The binding site on this DUF4288 domain-containing protein from Oceanospirillales poses a mixed chemical problem: exposed aromatic and aliphatic side chains lie among acidic ones. A binder must cover the greasy surface while leaving the charges with water or a partner. Here the binder is a nanobody of 115 residues. Every structure and outcome below is a model's prediction, not an experimental result.

Target sequence: MSEWKVYAVKTLYRTKTSGVAHSQAEGYSDEFDMVEERIVTIKARSFDEATKRAEREAEEYASDSFINPFGQQVSWYFTGESVAFEPFDSVPANIEVFSNTYLIPRTMSDEQLGDNVLGVAHENEQNLRLNFLNSELAGFR

Starting nanobody: QVQLQESGGGLVQPGGSLRLSCAASGSTYPIFMAGWYRQPPGKQREWVATIVGDIIILYADSVKGRFAISRDNAKNTVYLQMNDLKPEDTAVYYCNALVRRKESWGQGTQVTVSS

A model of the two together, with the target as the first chain:
């Protein structure tokens, strides 16, 4: 019989901008999207159960939107990219334990993002990951 | 729940300067995206400036070269330095911020530039 355990699930969220920009202010840029990395803990009986619950919560979590200064709608969505793991030590269940927000090139696909943040880097993907990290470091300026 | 509070408004003569502040409370997560908007008397709210991370800084044409937006992550505060103020800059100034993907608005601070 499967027993209850606490799992951690990392999920990735991204913005999608839609609509026509009503003005072209100096410095306007469509080069970037925003990304959030988030980790929640889930009390569940298996990795599959924890992942399914975390991904359902992620869809609800990603329901926000806003209007940017140029009149475009910016909507958050769950990318579908996730990874689950079982913490070695006892941790509280059903809480958020991590969140980080940053910019990525709009040209990066959700799959590339997931591979860079969650998975094993390929040689070509390592070049994309390096560019991504350089953008993050520039953001600290 | 994130709360934003503007401060630094007041009465100033044309050509003068003011620095507005927008402090976030109710969250330990830093402001990632923030902006300033203003509502002149009898007019609709209009965009003034936006900052996203440390990379994207944008201004409305009417304030370029006179206003500067910045943030201090240690204080979780966004600033608007306003220089060379003109009577047409008279408005209630509002900040908004995106903290953890949630948009919040401040209650506003009055700036009056008297001729």
């Amino acid at each position: 019989m499967s027993e209850w355990k606490v799992y951690a699930v990392k999920t990735l969220y991204r913005t999608k901008t839609s609509g026509v920009a009503h003005s072209q202010a100096e410095g306007y840029s469509d080069e970037f999207d925003m990304v959030e990395e988030r980790i929640v803990t889930i009390k569940a009986r298996s990795f599959d159960e924890a992942t399914k619950r975390a991904e359902r919560e992620a869809e609800e979590y990603a329901s926000d939107s806003f209007i940017n200064p140029f009149g475009q709608q910016v909507s958050w969505y769950f990318t579908g990219e996730s990874v689950a793991f079982e913490p070695f030590d006892s941790v509280p269940a059903n809480i958020e334990v991590f969140s980080n927000t940053y910019l990525i090139p709009r040209t990066m696909s959700d799959e590339q993002l997931g591979d860079n943040v969650l998975g094993v880097a390929h040689e070509n993907e390592q070049n994309l990951r390096l560019n991504f990290l350089n953008s993050e470091l520039a953001g600290f300026r | 729940q994130v709360q934003l509070q503007e401060s630094g408004g007041g009465l100033v003569q044309p050509g003068g300067s003011l620095r507005l502040s927008c402090a976030a409370s109710g969250s330990t997560y830093p402001i990632f995206m923030a902006g300033w908007y203003r509502q002149p008397p009898g007019k609709q709210r209009e965009w003034v400036a936006t900052i996203v991370g440390d990379i994207i800084i944008l201004y409305a044409d009417s304030v370029k070269g006179r206003f500067a937006i910045s943030r201090d992550n240690a204080k979780n505060t966004v600033y608007l330095q306003m220089n060379d103020l003109k009577p047409e800059d008279t408005a209630v100034y509002y900040c908004n911020a995106l903290v953890r993907r949630k948009e919040s608005w401040g209650q506003g601070t009055q700036v009056t530039v008297s001729s």

Numbering runs sequentially along each chain, not by an antibody scheme. At the start, the binder's CDR1 and CDR2 loops cover target M34 and L103, while CDR3 offers positive charges to target E36, D64 and E96. All swaps are in the binder. Each variant is made from, and compared with, the reference: the best design so far.

## Variant 1

Problem: What happens to binding when the nanobody carries T50→K and L98→R?

Solution: Predicted binding deteriorates sharply, and the starting design remains the reference. L98 in CDR3 rests against target M34 and F66, while T50 in CDR2 grazes target P69. The variant has no reliable modelled placement, but both swaps put charge beside nonpolar groups, which plausibly cannot repay the cost of shedding water.

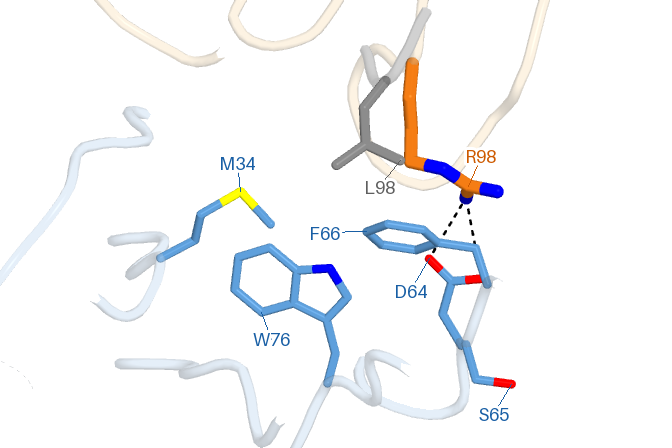
L98→R beside target M34, D64, F66 and W76, with the old side chain gray, the new one orange and target residues blue. Each close-up shows one of several predicted models, with close polar atoms joined by dashes; only those that persist from model to model count as bonds in the text.

## Variant 2

Problem: What's the binding outcome of I55→V, L58→Y and R100→K?

Solution: No meaningful shift is predicted, so the reference stands. Lysine at 100 keeps the salt bridges to target E36 and E96 but loses target S99. In CDR2, Y58 covers target G27 and F70 as leucine does, while the shorter V55 lets go of target F32 and L103. These changes may be minor or may offset one another.

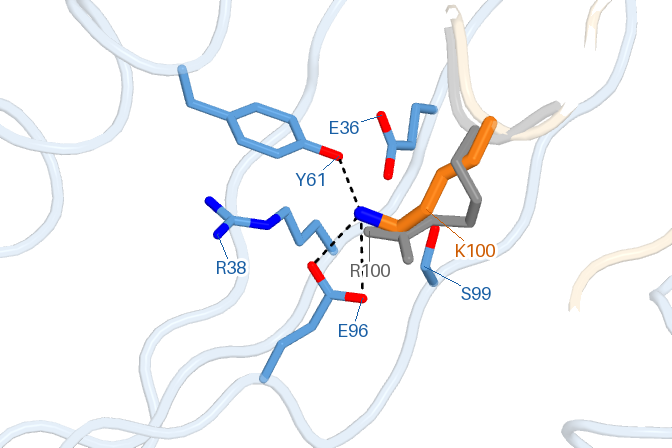
R100→K with target E36, R38, Y61, E96 and S99.

## Variant 3

Problem: For P30→D, I56→L and R100→G, in which direction does binding move, if at all?

Solution: Downward, by prediction, and the swaps are dropped. Glycine gives up R100's salt bridges and its hydrogen bonds to target Y61 and S99. L56 loses isoleucine's hold on target F32 and L103, and position 30 in CDR1 has no stable contact either way. The lost contacts probably explain the decline, though no swap is isolated.

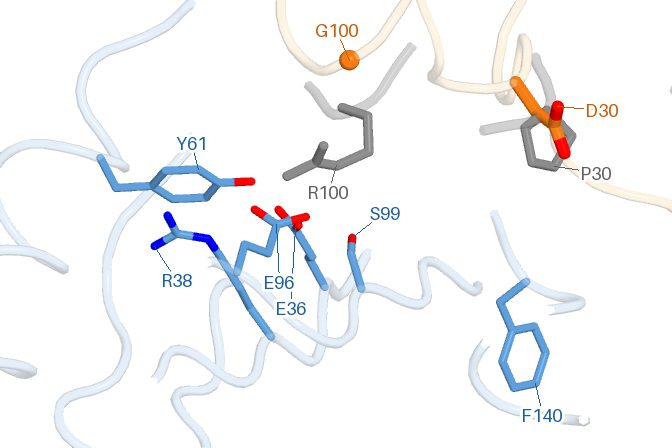
R100→G and P30→D with target E36, Y61, E96, S99 and F140.

## Variant 4

Problem: What outcome is expected from Y29→S, R101→L and E103→M, relative to the reference?

Solution: Predicted binding improves, and this variant becomes the reference. In CDR3, L101 gives up salt bridges to target E36 and D64 and nestles against target E36, Y61, A62 and W76. M103 settles on target F66, which glutamate only brushes. In CDR1, S29 replaces packing on target S99 with a hydrogen bond. Binder R100 also loses its bridge to target E36 and its proximity to the like-charged R38. Nonpolar cover for the aromatic rings may outweigh the lost ion pairs.

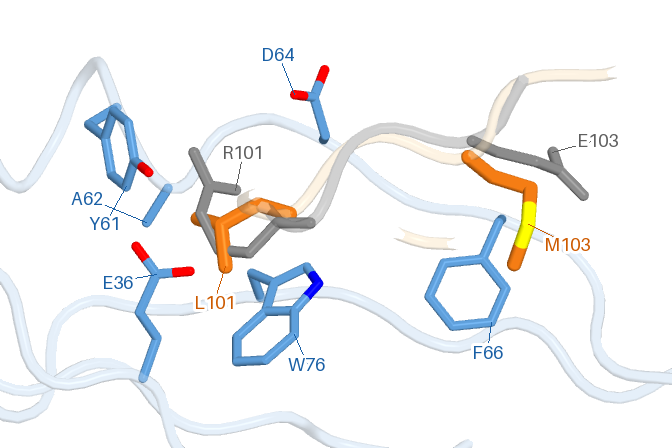
R101→L and E103→M with target E36, Y61, A62, D64, F66 and W76.

## Variant 5

Problem: What happens to binding with M33→F and V52→Y?

Solution: Modelled binding improves, and both swaps carry forward. F33 in CDR1 keeps methionine's partners, target M34 and F66. Y52 in CDR2 reaches target M34 as well as L103, and framework W47 regains a contact with target F70 lost in the previous step. The two rings plausibly fill this hydrophobic patch more completely.

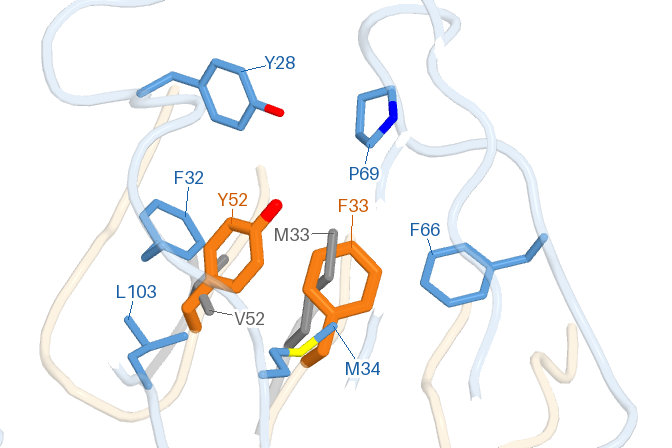
M33→F and V52→Y with target M34, F66 and L103.

## Variant 6

Problem: What's the outcome of F32→M, T50→V and K102→H?

Solution: A large predicted reduction, leaving the reference unchanged. Binder F32 in CDR1 spans target M34, T101, Y102 and L103. K102 in CDR3 lies against target D64, and T50 skims target P69. The variant cannot be placed with confidence, so its contacts are unknown. Loss of the well-surrounded ring is a reasonable suspect.

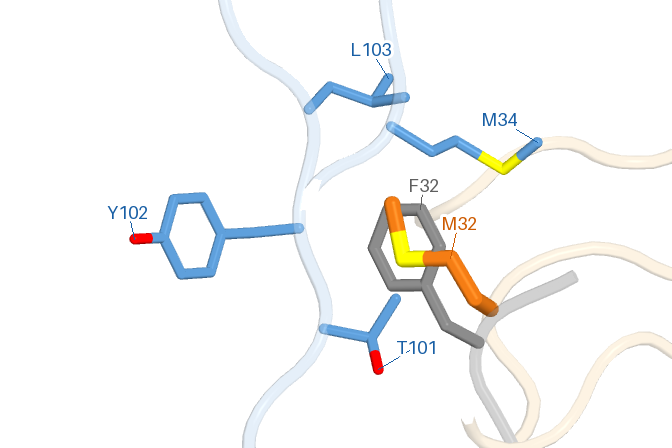
F32→M with target M34, T101, Y102 and L103.

## Variant 7

Problem: Which way, if any, does binding move with F32→M, I55→V and K102→R?

Solution: Steeply downward in the prediction, so nothing is kept. Again no trustworthy complex emerges. I55 has no lasting contact in this reference, and arginine preserves the positive charge near target D64. With such mild companions, suspicion of F32→M grows: a flexible chain may be a poor substitute for a flat, rigid ring.

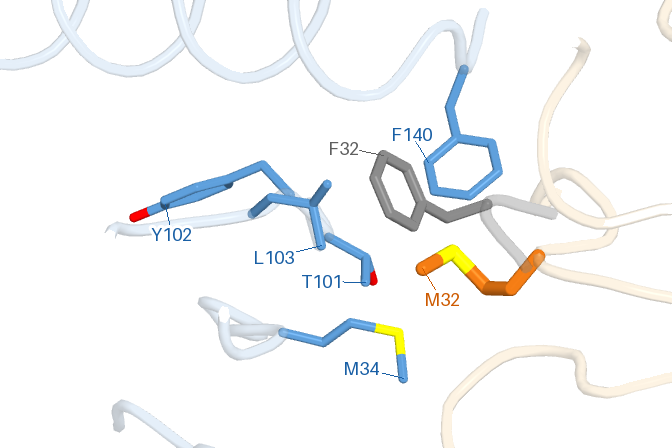
F32→M with target M34, T101, Y102, L103 and F140.

## Variant 8

Problem: How are Y52→F, I55→L and L101→M expected to compare with the reference?

Solution: Predicted binding is impaired, and the reference holds. M101 keeps leucine's partners, target Y13, E36, Y61, A62 and W76, and adds a backbone hydrogen bond to W76. Position 55 stays disengaged. F52, however, loses target M34 and L103, and binder I56 and W47 slip off target L103 and F70 respectively. Looser packing around CDR2 may be responsible.

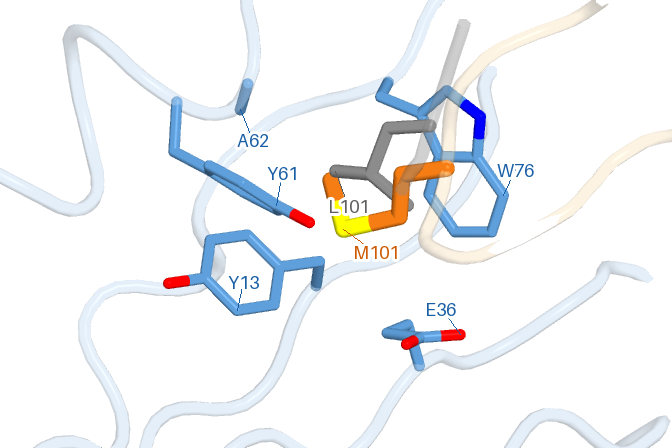
L101→M with target Y13, E36, Y61, A62 and W76.

## Variant 9

Problem: What happens when the binder carries P30→F, Y52→H and I56→V?

Solution: Computed binding deteriorates greatly, and the swaps are discarded. F30 finds no stable partner. H52 still meets target M34 and L103, but V56 no longer reaches L103. Binder W47 and K102 also lose target F70 and D64 respectively. A more polar ring and a shorter side chain probably cover the greasy patch less well.

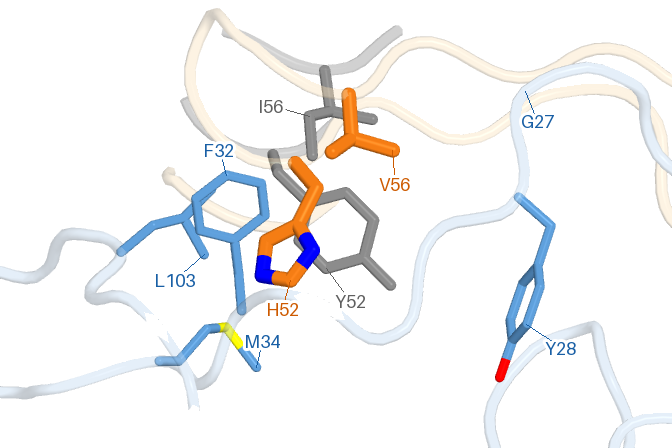
Y52→H and I56→V with target F32, M34 and L103.

## Variant 10

Problem: What's the binding outcome of F32→A and L101→K?

Solution: A large reduction is predicted, so the reference stays. Of the ring's partners, A32 retains only target T101. K101 forms a salt bridge with target D64 but leaves Y13, E36 and A62. The whole nanobody shifts, and its F33 comes off target F66. The new ion pair apparently cannot make up for the lost packing.

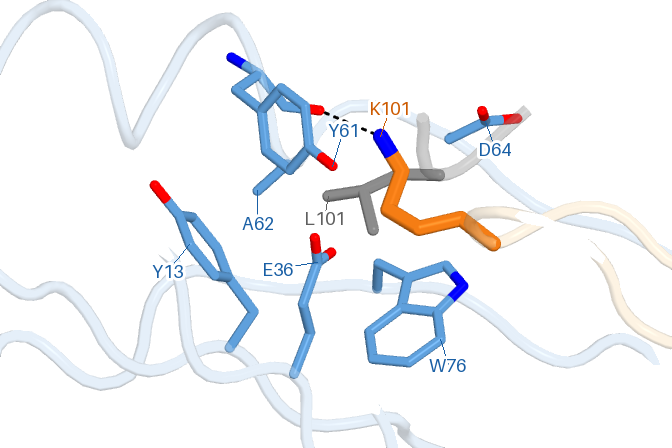
L101→K with target Y13, E36, Y61, A62, D64 and W76.

## Variant 11

Problem: For I56→L, L58→Y and R100→H, what is the direction of any change?

Solution: Upward: predicted binding improves, making this the reference. Y58 keeps target G27, Y28 and F70, adds A25, and hydrogen-bonds to the backbone of target S29. L56 still touches target L103. H100 stays on target Y61 without arginine's bridge to E96. Tyrosine seems suited to this target loop, offering both a ring and a hydroxyl. Yet variant 2 carries Y58 without that hydrogen bond or an overall gain, so context probably matters.

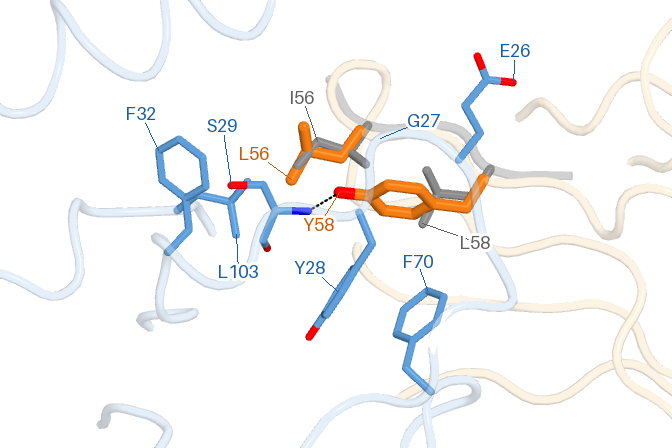
L58→Y and I56→L with target G27, Y28, S29, F70 and L103.

## Variant 12

Problem: What is expected of P30→Q, D54→F and M103→I against the reference?

Solution: Binding is predicted to weaken, and none is adopted. Positions 30 and 54 make no persistent contact before or after, and I103 meets target F66 as methionine does. The contacts do not explain this result.

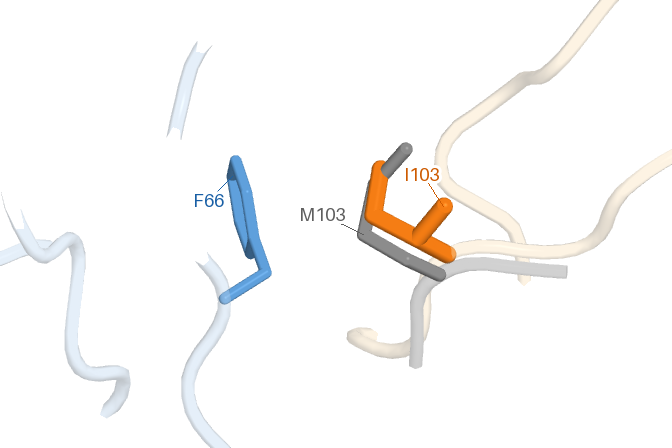
M103→I with target F66.

## Variant 13

Problem: What happens to binding with I55→R, Y58→L and L101→Y?

Solution: Modelled binding deteriorates severely, and the reference is retained. With no dependable structure, only the old contacts offer clues. R55 puts charge where isoleucine now touches target L137, L58 removes the hydroxyl available to target S29, and Y101 may crowd the pocket by target Y61 and W76. Any of these could contribute.

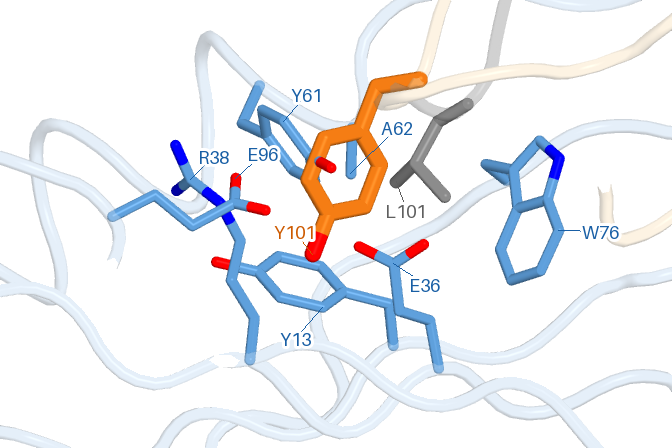
L101→Y, laid onto the earlier design's pose, with target Y13, E36, Y61, A62 and W76.

## Variant 14

Problem: What's the outcome of P30→A, D54→N and L101→F?

Solution: A large drop in predicted binding, so the swaps are set aside. Positions 30 and 54 remain without firm partners, and F101 touches the same target residues as leucine. The contacts reveal no clear cause. The ring may fit poorly, or the other swaps may alter loop shape.

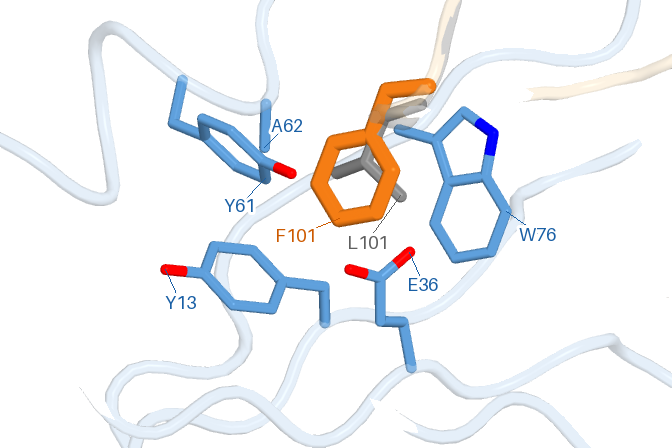
L101→F with target Y13, E36, Y61, A62 and W76.

## Variant 15

Problem: In which direction, if any, do Y52→I and M103→Y move binding?

Solution: Downward, according to the prediction, and the reference stands. I52 only grazes target M34 and L103, where tyrosine sits snugly. Y103 keeps the contact with target F66, and binder I55 gains one with target L103. Thinner packing at 52 is a plausible cause, though the swaps are not separated.

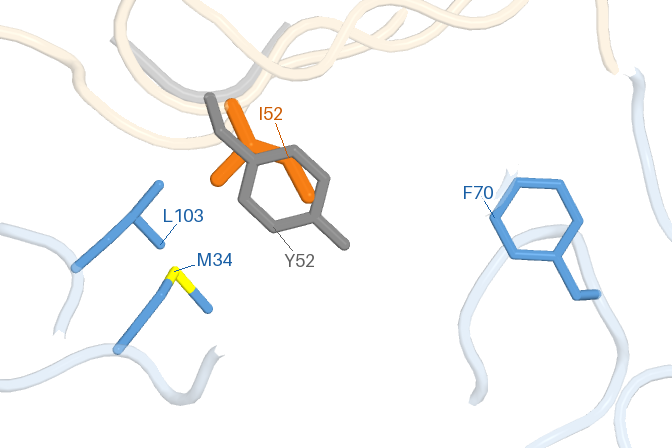
Y52→I with target M34, F70 and L103.

## What this target wants

The best design overall is variant 11, which includes the swaps of variants 4 and 5. It is predicted to bind far better than the start, with a confidently modelled interface.

Final nanobody: QVQLQESGGGLVQPGGSLRLSCAASGSTSPIFFAGWYRQPPGKQREWVATIYGDILIYYADSVKGRFAISRDNAKNTVYLQMNDLKPEDTAVYYCNALVHLKMSWGQGTQVTVSS

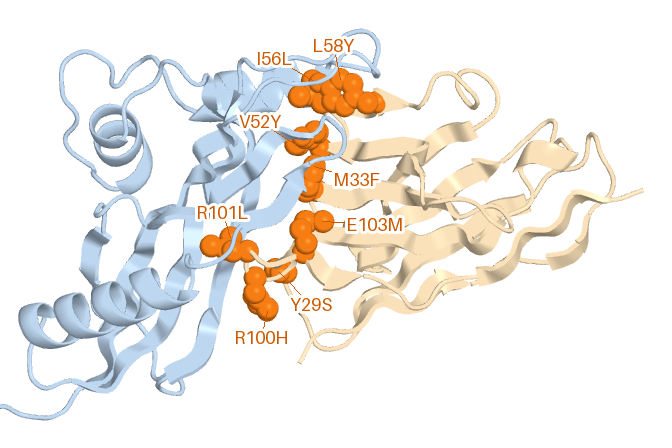
The final complex, with the target pale blue, the binder pale orange and side chains that differ from the start as orange spheres.

The predictions favor broad hydrophobic coverage. Aromatic binder residues F32, F33 and Y52, supported by L56 and L98, cover the patch formed by target M34, F66 and L103. Binder W47 and Y58 hold the target loops around A25 and F70, with Y58 adding a hydrogen bond to the backbone. In CDR3, the favored combination places leucine at 101 among target Y13, Y61 and W76, methionine at 103 on target F66, and histidine at 100 on target Y61. Salt bridges remain from binder K64 to target E26 and from binder K102 to target D64.

Because the swaps come in groups, the cautions are inferences. The predictions argue against losing the ring at binder position 32, replacing Y52, adding charge at 50 and 98, or putting glycine at 100, and against charged or aromatic side chains at 101. Even P30 and D54 may not be free to change, since every variant altering them fares worse. Despite the site's acidic residues, the predictions favor well-fitted nonpolar and aromatic side chains over extra positive charge.